# How a nanobody meets a helical surface: notes on a DUF2218 domain-containing protein

Target, a DUF2218 domain-containing protein from *Acinetobacter*: MMNSSAHIQTTQASRIAKRLLNHWKHKFDVVDNATLYQIMMPTATILLMPQTDELVVKIQVKDAATDLSYLEQVVLDHLSRMAQTELSAVWQHH
Starting nanobody binder, numbered sequentially along the chain: QVKLQESGGGLVQPGESLTLSCAVSVRIDRPVRTGWYRQAPGKQREMVASIDMLDDTDYLDSVKGRFTVSRDNTKNTVKLQMNSLKPEDTAIYYCNAYGSVSGVFGDYWGQGTQVTVSS

Co-folded model of the target and the binder:
Amino acid sequence: MMNSSAHIQTTQASRIAKRLLNHWKHKFDVVDNATLYQIMMPTATILLMPQTDELVVKIQVKDAATDLSYLEQVVLDHLSRMAQTELSAVWQHH
Amino acid sequence: QVKLQESGGGLVQPGESLTLSCAVSVRIDRPVRTGWYRQAPGKQREMVASIDMLDDTDYLDSVKGRFTVSRDNTKNTVKLQMNSLKPEDTAIYYCNAYGSVSGVFGDYWGQGTQVTVSS
Repeated sequence: MMNSSAHIQTTQASRIAKRLLNHWKHKFDVVDNATLYQIMMPTATILLMPQTDELVVKIQVKDAATDLSYLEQVVLDHLSRMAQTELSAVWQHH
Repeated sequence: QVKLQESGGGLVQPGESLTLSCAVSVRIDRPVRTGWYRQAPGKQREMVASIDMLDDTDYLDSVKGRFTVSRDNTKNTVKLQMNSLKPEDTAIYYCNAYGSVSGVFGDYWGQGTQVTVSS
């Protein structure tokens, strides 16, 4: 059971999370709960939890063969594109 | 050192098609995102099309439906099919890859290829 989380500093957390969910809903199943957004990929679930001054991101791996570090970079790259600025994340594994 | 190499640019008439190709250096480990940017004289560089490792694509609004990005992982190439070209598509087109070289993630660029659509 391998999970990763990050706290990304931003005042635009809800906007960024919603944009990423809308971007990926054409490819993956999603759940849009205004305080918790979920994107269900075949090998992982991405959780986006917007807060006032940060976006909390969790990656829950379904398959031990999943390259978690690489998926972290894919998620961060997409969030930065939604934010239209480079975002920074320190990923913590659980 | 780490290089991307574009090809396929040229001079065409409005309504014609071009295919750009980019050789992505094998030194870039499994690129997270690859794609194409363009820059016309006096303008800022803009993203035209991208494709990531999940095959998720993104396009500039003005090229949607006309341009298609694709990649071939066995040949380490990224292509841009440009149909129904317009004079406003005239620019230098740059290949880009975001990925890891020696454990450090960064953006890598080609030198660019000119696309000119006559007015």

Every interface described here was generated by a model, and every effect on binding is a prediction scored from such models, not a laboratory measurement.

## The binder's CDR1 and the middle of CDR2

Step 1 makes three substitutions in the starting design: M53R and D55G in CDR2, and Y98W in CDR3. The variant ranks far worse, by the model, so the parent stays as it was. In the parent, the binder's Met53 rests against the target's Tyr70 and Val74, Asp55 only grazes the target's Lys27, and Tyr98 hydrogen-bonds to the target's Gln73. The model gives the variant no dependable placement. A charged Arg53 probably suits the Tyr70 and Val74 surface less well than Met, but the three changes cannot be separated.

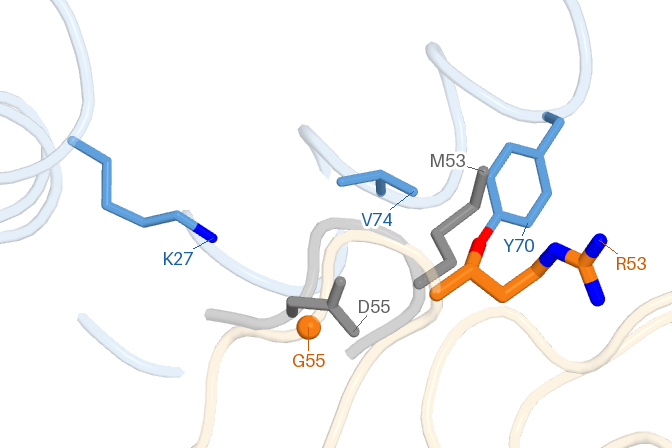
M53R and D55G in close-up, with the old side chains gray, the new ones orange, and the target's Lys27, Tyr70 and Val74 blue. The close-ups each come from a single predicted structure, whose polar contacts are dashed; the text counts only contacts that most of the models share.

Step 2 substitutes R30Y in CDR1. By the model, this binder is far less likely to bind, and Arg30 is kept. That arginine forms a salt bridge with the target's Asp67, lies against the target's Tyr70, and hydrogen-bonds to Tyr70 through its own backbone. Tyr has no positive charge to offer Asp67, which is a likely reason for the loss. The variant's own pose is too uncertain to read.

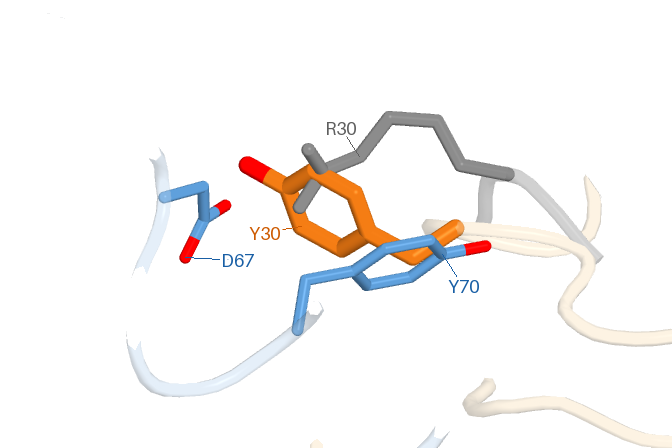
R30Y laid onto the earlier design's pose, with the target's Asp67 and Tyr70.

Step 3 substitutes L54F in CDR2. The variant ranks better than the parent, by the model, and Phe54 is carried forward. Leu54 touches the target's Val74 and makes a backbone hydrogen bond to the target's Lys27. Phe54 keeps both and adds contacts with the target's Trp24, Lys27, Phe28 and Met41. The larger aromatic ring probably fills this mostly nonpolar site better. The gain has costs elsewhere: Val32 loses Gln73, Arg33 loses its packing against Asp77, and Asp56 loses a hydrogen bond to His23.

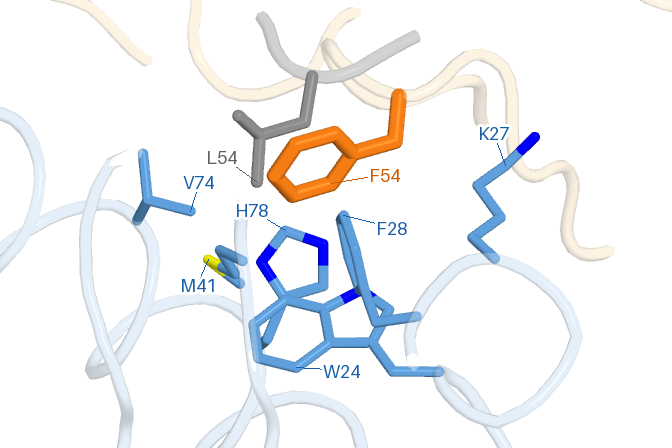
L54F in close-up, with the target's Trp24, Lys27, Phe28, Met41, Val74 and His78.

Step 4 returns to CDR1 with R30S. This one is far less likely to bind, by the model, and the parent keeps Arg30. Before the change, Arg30 has the same salt bridge to the target's Asp67 and the same contacts with Tyr70 as in step 2. Ser is short and uncharged, so it probably cannot replace the attraction to Asp67. No trustworthy pose comes back for the variant.

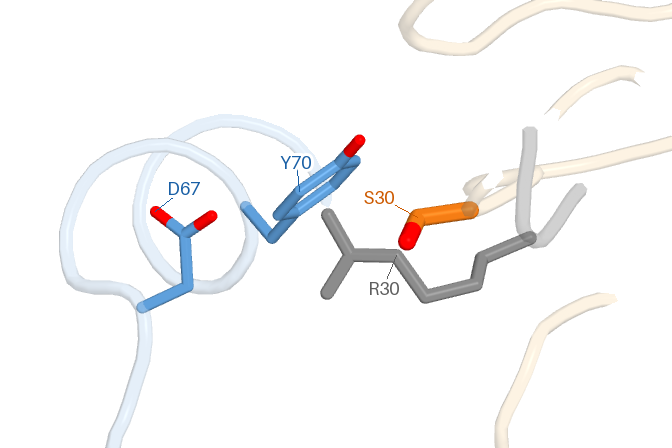
R30S in close-up, with the target's Asp67 and Tyr70.

Step 5 substitutes P31S, next door in CDR1. The prediction is far worse, and Pro31 stays for now. In this parent Pro31 only brushes the target's Tyr70, and Ser31 gets no reliable placement. So slight a contact does not explain so large a drop.

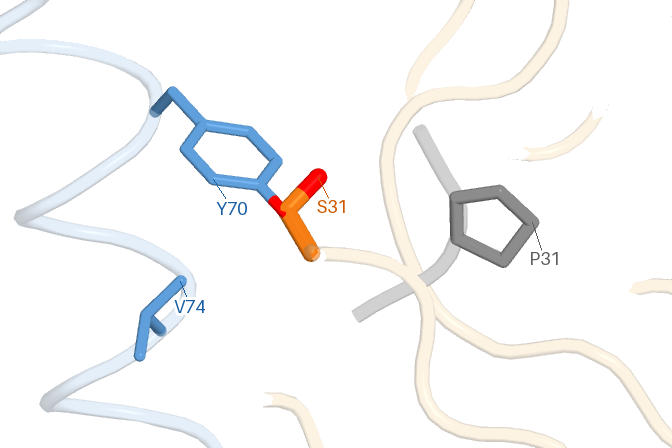
P31S laid onto the earlier design's pose, with the target's Tyr70 and Val74.

## CDR2 across His23, Trp24 and Lys27

Step 6 pairs two CDR2 substitutions, M53P and D56V. The pair ranks far better, by the model, and both are carried forward. Met53 touches the target's Tyr70; Pro53 touches both Tyr70 and Val74. Asp56 packs against the target's Lys27 and forms a salt bridge with it. Val56 gives up that bridge but contacts His23, Trp24 and Lys27. A nonpolar side chain may suit the flat face of Trp24 better than a charged one, though the step does not show which substitution matters more. Around them, Pro31 gains a backbone hydrogen bond to Tyr70, Arg33 packs on Asp77 and Asp52 hydrogen-bonds to His23, while Arg30 loses its backbone hydrogen bond to Tyr70 and Phe54 its contact with Lys27.

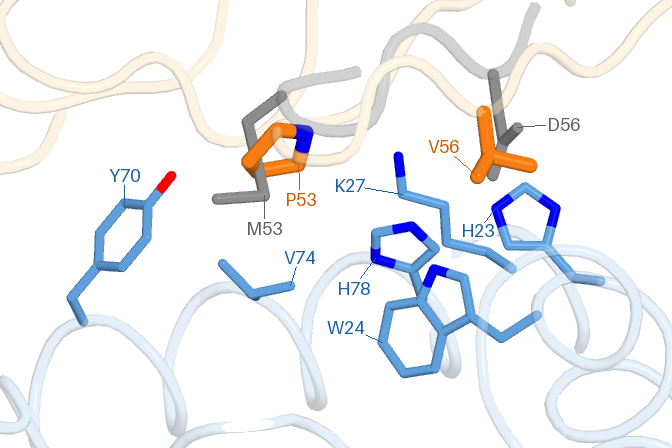
D56V and M53P in close-up, with the target's His23, Trp24, Lys27, Tyr70, Val74 and His78.

Step 7 combines S50R and D58E in CDR2 with Y98F in CDR3. It ranks far worse, by the model, and none of the three is kept. In the parent, Ser50 hydrogen-bonds to the target's Arg81, Asp58 forms a salt bridge with that same Arg81, and Tyr98 hydrogen-bonds to the target's Gln73. Arg50 would set like charge beside Arg81, which may contribute, but the substitutions are not isolated and the model offers no firm pose.

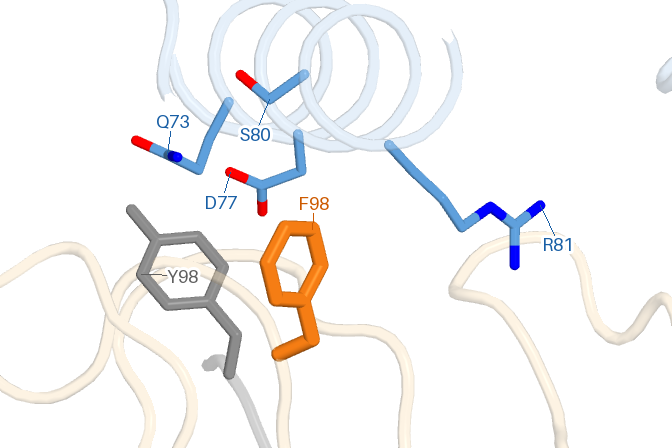
Y98F in close-up, with the target's Gln73, Asp77, Ser80 and Arg81.

Step 8 combines F54K and V56L in CDR2 with F105I in CDR3. By the model, the result is far less likely to bind, and the parent is unchanged. Phe54 sits against the target's Trp24, Phe28 and Met41, Val56 against His23, Trp24 and Lys27, and Phe105 against Tyr70 and Gln73. Lys54 would put a charge among nonpolar residues and near the target's own Lys27, a plausible problem. With no clear pose and three changes at once, that remains a suspicion.

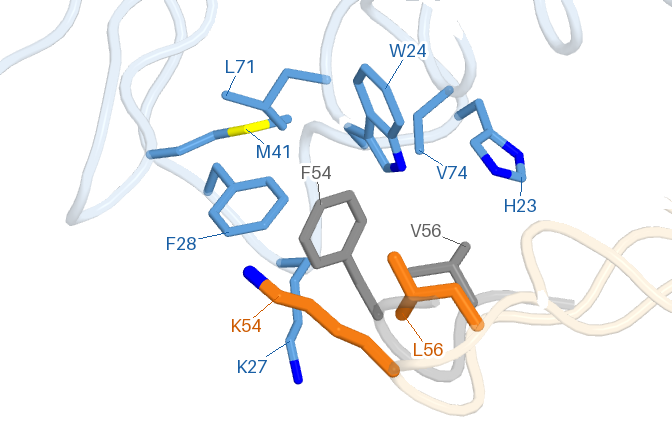
F54K and V56L laid onto the earlier design's pose, with the target's His23, Trp24, Lys27, Phe28, Met41, Leu71 and Val74.

## CDR1 and CDR3 around Tyr70 and Gln73

Step 9 brings together P31S in CDR1 and G99L and F105Y in CDR3. The trio ranks better, by the model, and all three are carried forward. Ser31 keeps the backbone hydrogen bond to the target's Tyr70 that Pro31 makes. Residue 99 has no steady target contact before or after. Phe105 touches the target's Tyr70 and Gln73, whereas Tyr105 touches only Gln73. Elsewhere Phe54 regains Lys27 and Arg33 loses its packing on Asp77. These contacts do not account for the improvement. P31S ranked far worse alone in an earlier parent, so its effect may depend on its surroundings.

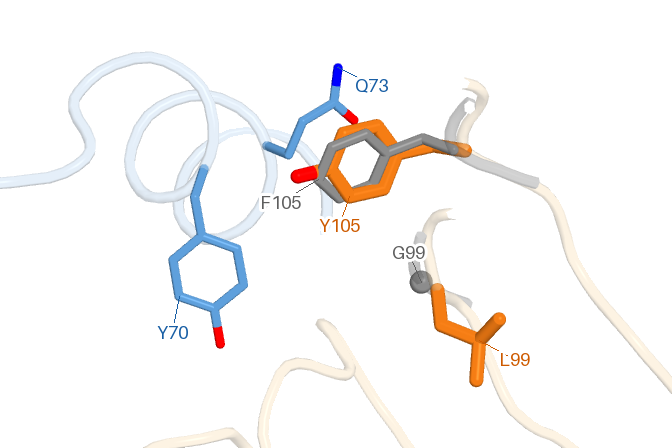
F105Y and G99L in close-up, with the target's Tyr70 and Gln73.

Step 10 substitutes V32W in CDR1. It ranks far worse, by the model, and Val32 remains. Val32 touches four target residues: Tyr70, Gln73, Val74 and Asp77. With so many neighbors, the much larger Trp is probably too big for the space. The model finds no settled pose for it.

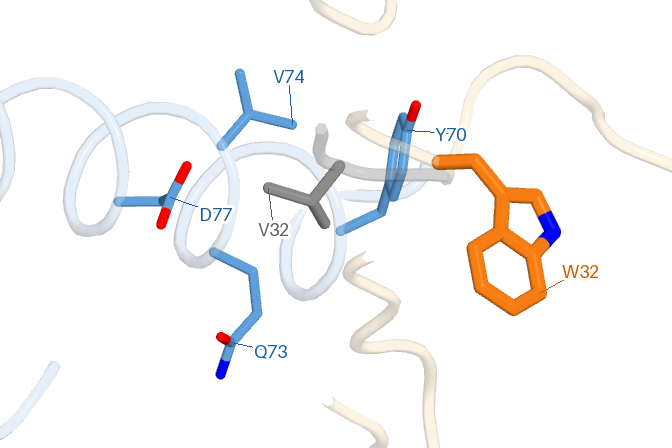
V32W laid onto the earlier design's pose, with the target's Tyr70, Gln73, Val74 and Asp77.

Step 11 substitutes S31I in CDR1, V56L in CDR2 and Y105I in CDR3. The variant is far less likely to bind, by the model, and the parent stands. Yet all three new side chains keep their predecessors' listed contacts: Ile31 the backbone hydrogen bond to the target's Tyr70, Leu56 its packing on His23, Trp24 and Lys27, and Ile105 its packing on Gln73. Arg33 even gains packing on Asp77. The losses lie nearby, where Pro53 leaves Tyr70 and Tyr98 drops its hydrogen bond to Gln73. They may matter, but no single substitution can be blamed.

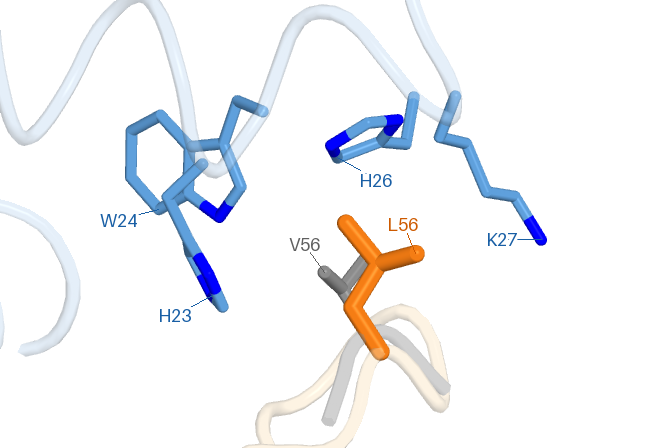
V56L in close-up, with the target's His23, Trp24, His26 and Lys27.

## CDR2 from Trp24 to Arg81

Step 12 substitutes V56P alone. It ranks far worse, by the model, and Val56 is retained. Val56 packs on the target's His23, Trp24 and Lys27; Pro56 has no dependable pose. Pro is also nonpolar, so polarity is not the issue. Its rigid ring may not suit the loop here.

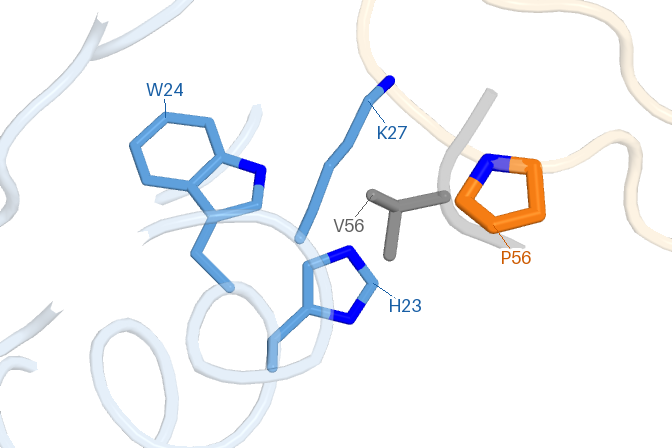
V56P in close-up, with the target's His23, Trp24 and Lys27.

Step 13 substitutes S50Q. The model ranks it about level with the parent, which is left as it was. Ser50 now only grazes the target's Arg81, while the longer Gln50 both hydrogen-bonds to and packs on it. Arg33 also gains packing on Asp77, but Val32 loses Tyr70. The new contacts bring no clear predicted benefit.

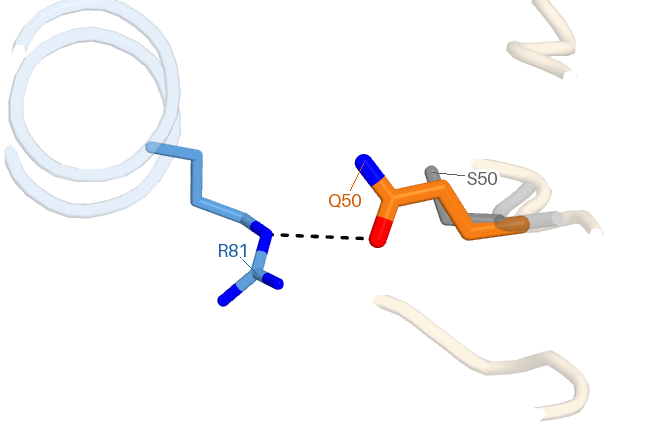
S50Q in close-up, with the target's Arg81.

Step 14 pairs S50W in CDR2 with Y98D in CDR3. The outcome is again near parity, by the model, and neither is adopted. Trp50 packs on the target's His23 and His78. Asp98 keeps Tyr98's hydrogen bond to Gln73 and its packing on Asp77, but now sets like charge close to Asp77. Arg33 gains packing on Asp77, Asp58 a salt bridge with Arg19, and Tyr105 packing on Tyr70. The like charges may offset some of these gains.

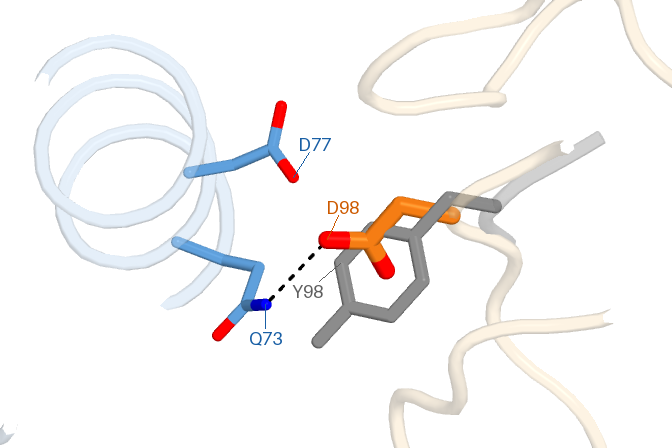
Y98D in close-up, with the target's Gln73 and Asp77.

Step 15 combines S31N and R33K in CDR1 with D58R in CDR2. It ranks far worse, by the model, and the parent is untouched. Ser31 makes its backbone hydrogen bond to the target's Tyr70; Arg33 forms a salt bridge with Asp77 while packing on Arg81, despite the like charge; Asp58 grazes His23 and Arg81. Arg58 would add positive charge near Arg81, a possible cause, but the three are not separated and no pose is reliable.

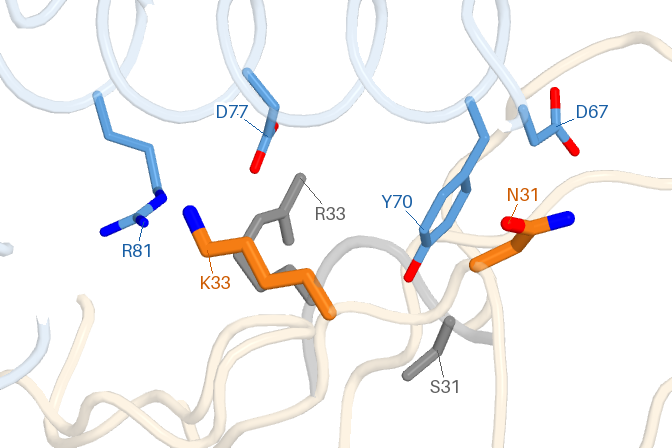
S31N and R33K laid onto the earlier design's pose, with the target's Asp67, Tyr70, Asp77 and Arg81.

Step 16 substitutes F54E. This is far less likely to bind, by the model, so Phe54 stays. Phe54 packs on the target's Trp24, Lys27, Phe28 and Met41, with its backbone hydrogen-bonded to Lys27. Glu could attract Lys27, but its charge probably sits poorly among the nonpolar neighbors. The variant's placement is unresolved.

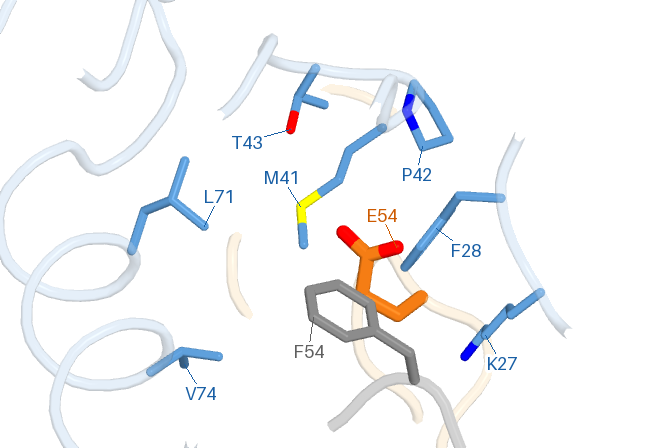
F54E in close-up, with the target's Lys27, Phe28, Met41, Pro42, Thr43, Leu71 and Val74.

## Back to Asp67, Tyr70 and the CDR2 contacts

Step 17 substitutes R30K. By the model it ranks about the same, and the parent keeps Arg30. Arg30 has its salt bridge to the target's Asp67 and packs on Tyr70; Lys30 shows only a faint touch on Tyr70. Lys keeps the positive charge that Tyr and Ser lack, which may be why it is tolerated, even without a listed salt bridge.

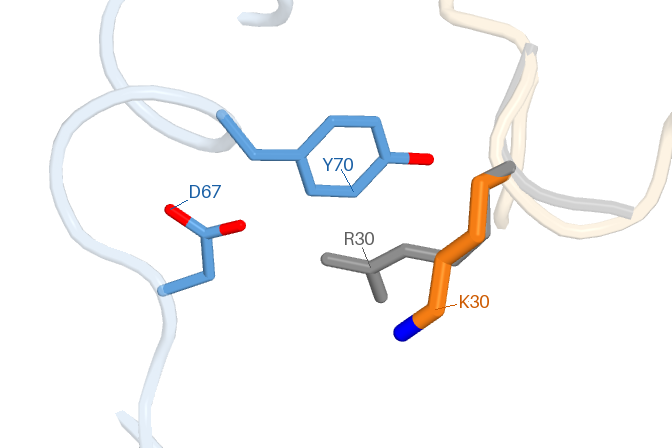
R30K in close-up, with the target's Asp67 and Tyr70.

Step 18 combines F54L and V56D in CDR2 with Y98F in CDR3. The trio ranks far worse, by the model, and is not adopted. It would give up Phe54's aromatic ring beside the target's Trp24, Lys27, Phe28 and Met41, Val56's nonpolar contact with His23, Trp24 and Lys27, and the hydroxyl of Tyr98, which hydrogen-bonds to Gln73 and packs on Asp77. Any of these may contribute; with no sound pose, their shares are unknown.

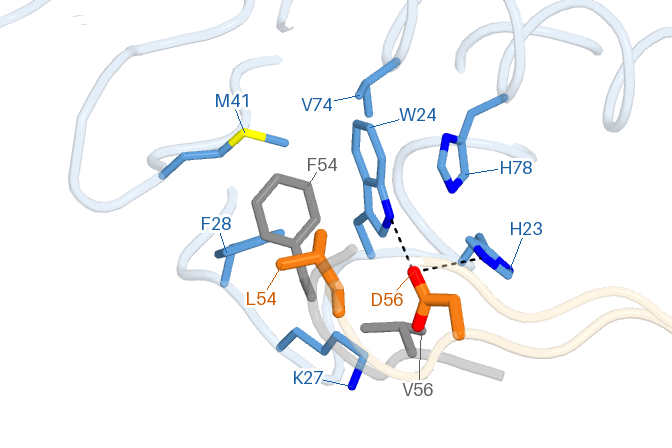
F54L and V56D in close-up, with the target's His23, Trp24, Lys27, Phe28, Met41, Val74 and His78.

Step 19 pairs S31R in CDR1 with D52E in CDR2. The pair is far less likely to bind, by the model, and the parent is kept. Ser31 makes the backbone hydrogen bond to the target's Tyr70. Asp52 hydrogen-bonds to His23, Trp24 and His78, and packs on His78. Glu keeps the charge but is longer, which may disturb this network; Arg31 could equally be responsible, and the pose is unclear.

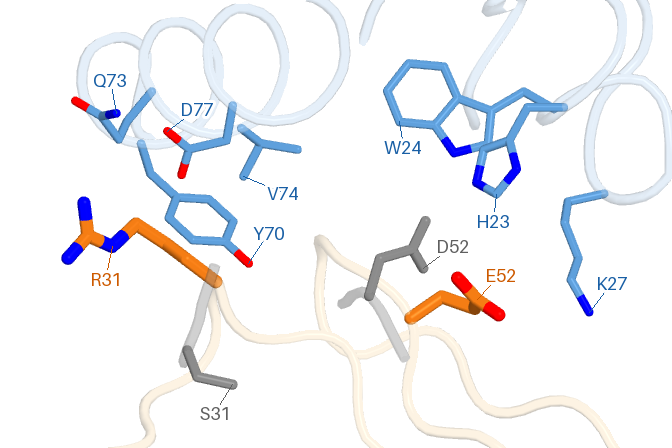
D52E and S31R in close-up, with the target's His23, Trp24, Lys27, Tyr70, Gln73, Val74 and Asp77.

The best design is therefore the parent from step 9, carrying P31S, M53P, L54F, D56V, G99L and F105Y. It ranks far better than the starting nanobody, by the model.

Final nanobody: QVKLQESGGGLVQPGESLTLSCAVSVRIDRSVRTGWYRQAPGKQREMVASIDPFDVTDYLDSVKGRFTVSRDNTKNTVKLQMNSLKPEDTAIYYCNAYLSVSGVYGDYWGQGTQVTVSS

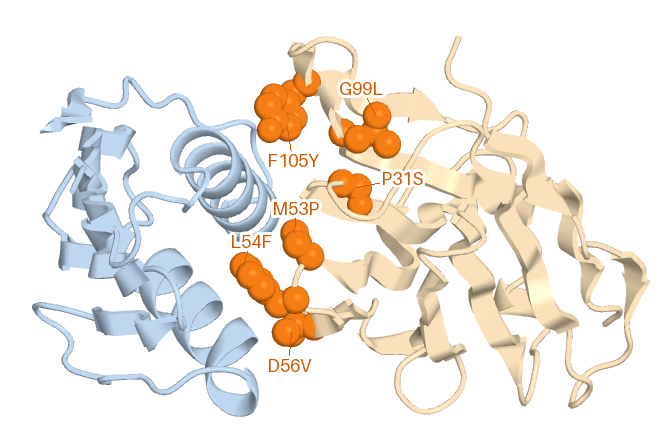
The whole final complex, with the target pale blue, the binder pale orange, and side chains that differ from the start as orange spheres.

## What this target wants from a binder

The predictions favor a nonpolar CDR2 center. Position 54 wants a large aromatic: Phe ranks above Leu, and Glu fails alone. Lys at 54 also fails, but only in company. Position 56 favors Val against the target's His23, Trp24 and Lys27. Pro fails there alone, while Leu and a return to Asp appear only in failed combinations. Pro53 arrived together with Val56, so its own share is unknown.

In CDR1, position 30 wants positive charge near the target's Asp67: Arg and Lys rank alike, while Tyr and Ser fall far behind. Val32 should stay small enough for its crowded site. Position 31 depends on context, so Ser there is best judged with its partners. Arg33, facing Asp77, and Asp52, facing the two histidines and Trp24, are sensible to keep, though their replacements were tested only in groups.

Position 50 looks tolerant of Gln, and of Trp when paired with Y98D, with no predicted gain; Arg there failed only in a group. In CDR3, Tyr98 and Tyr105 both reach Gln73. Phe or Trp at 98, and Ile at 105, appear only in failing groups, so caution is wiser than a firm rule. Above all, avoid charge at position 54, loss of positive charge at 30, and the assumption that more contacts must mean a better predicted binder.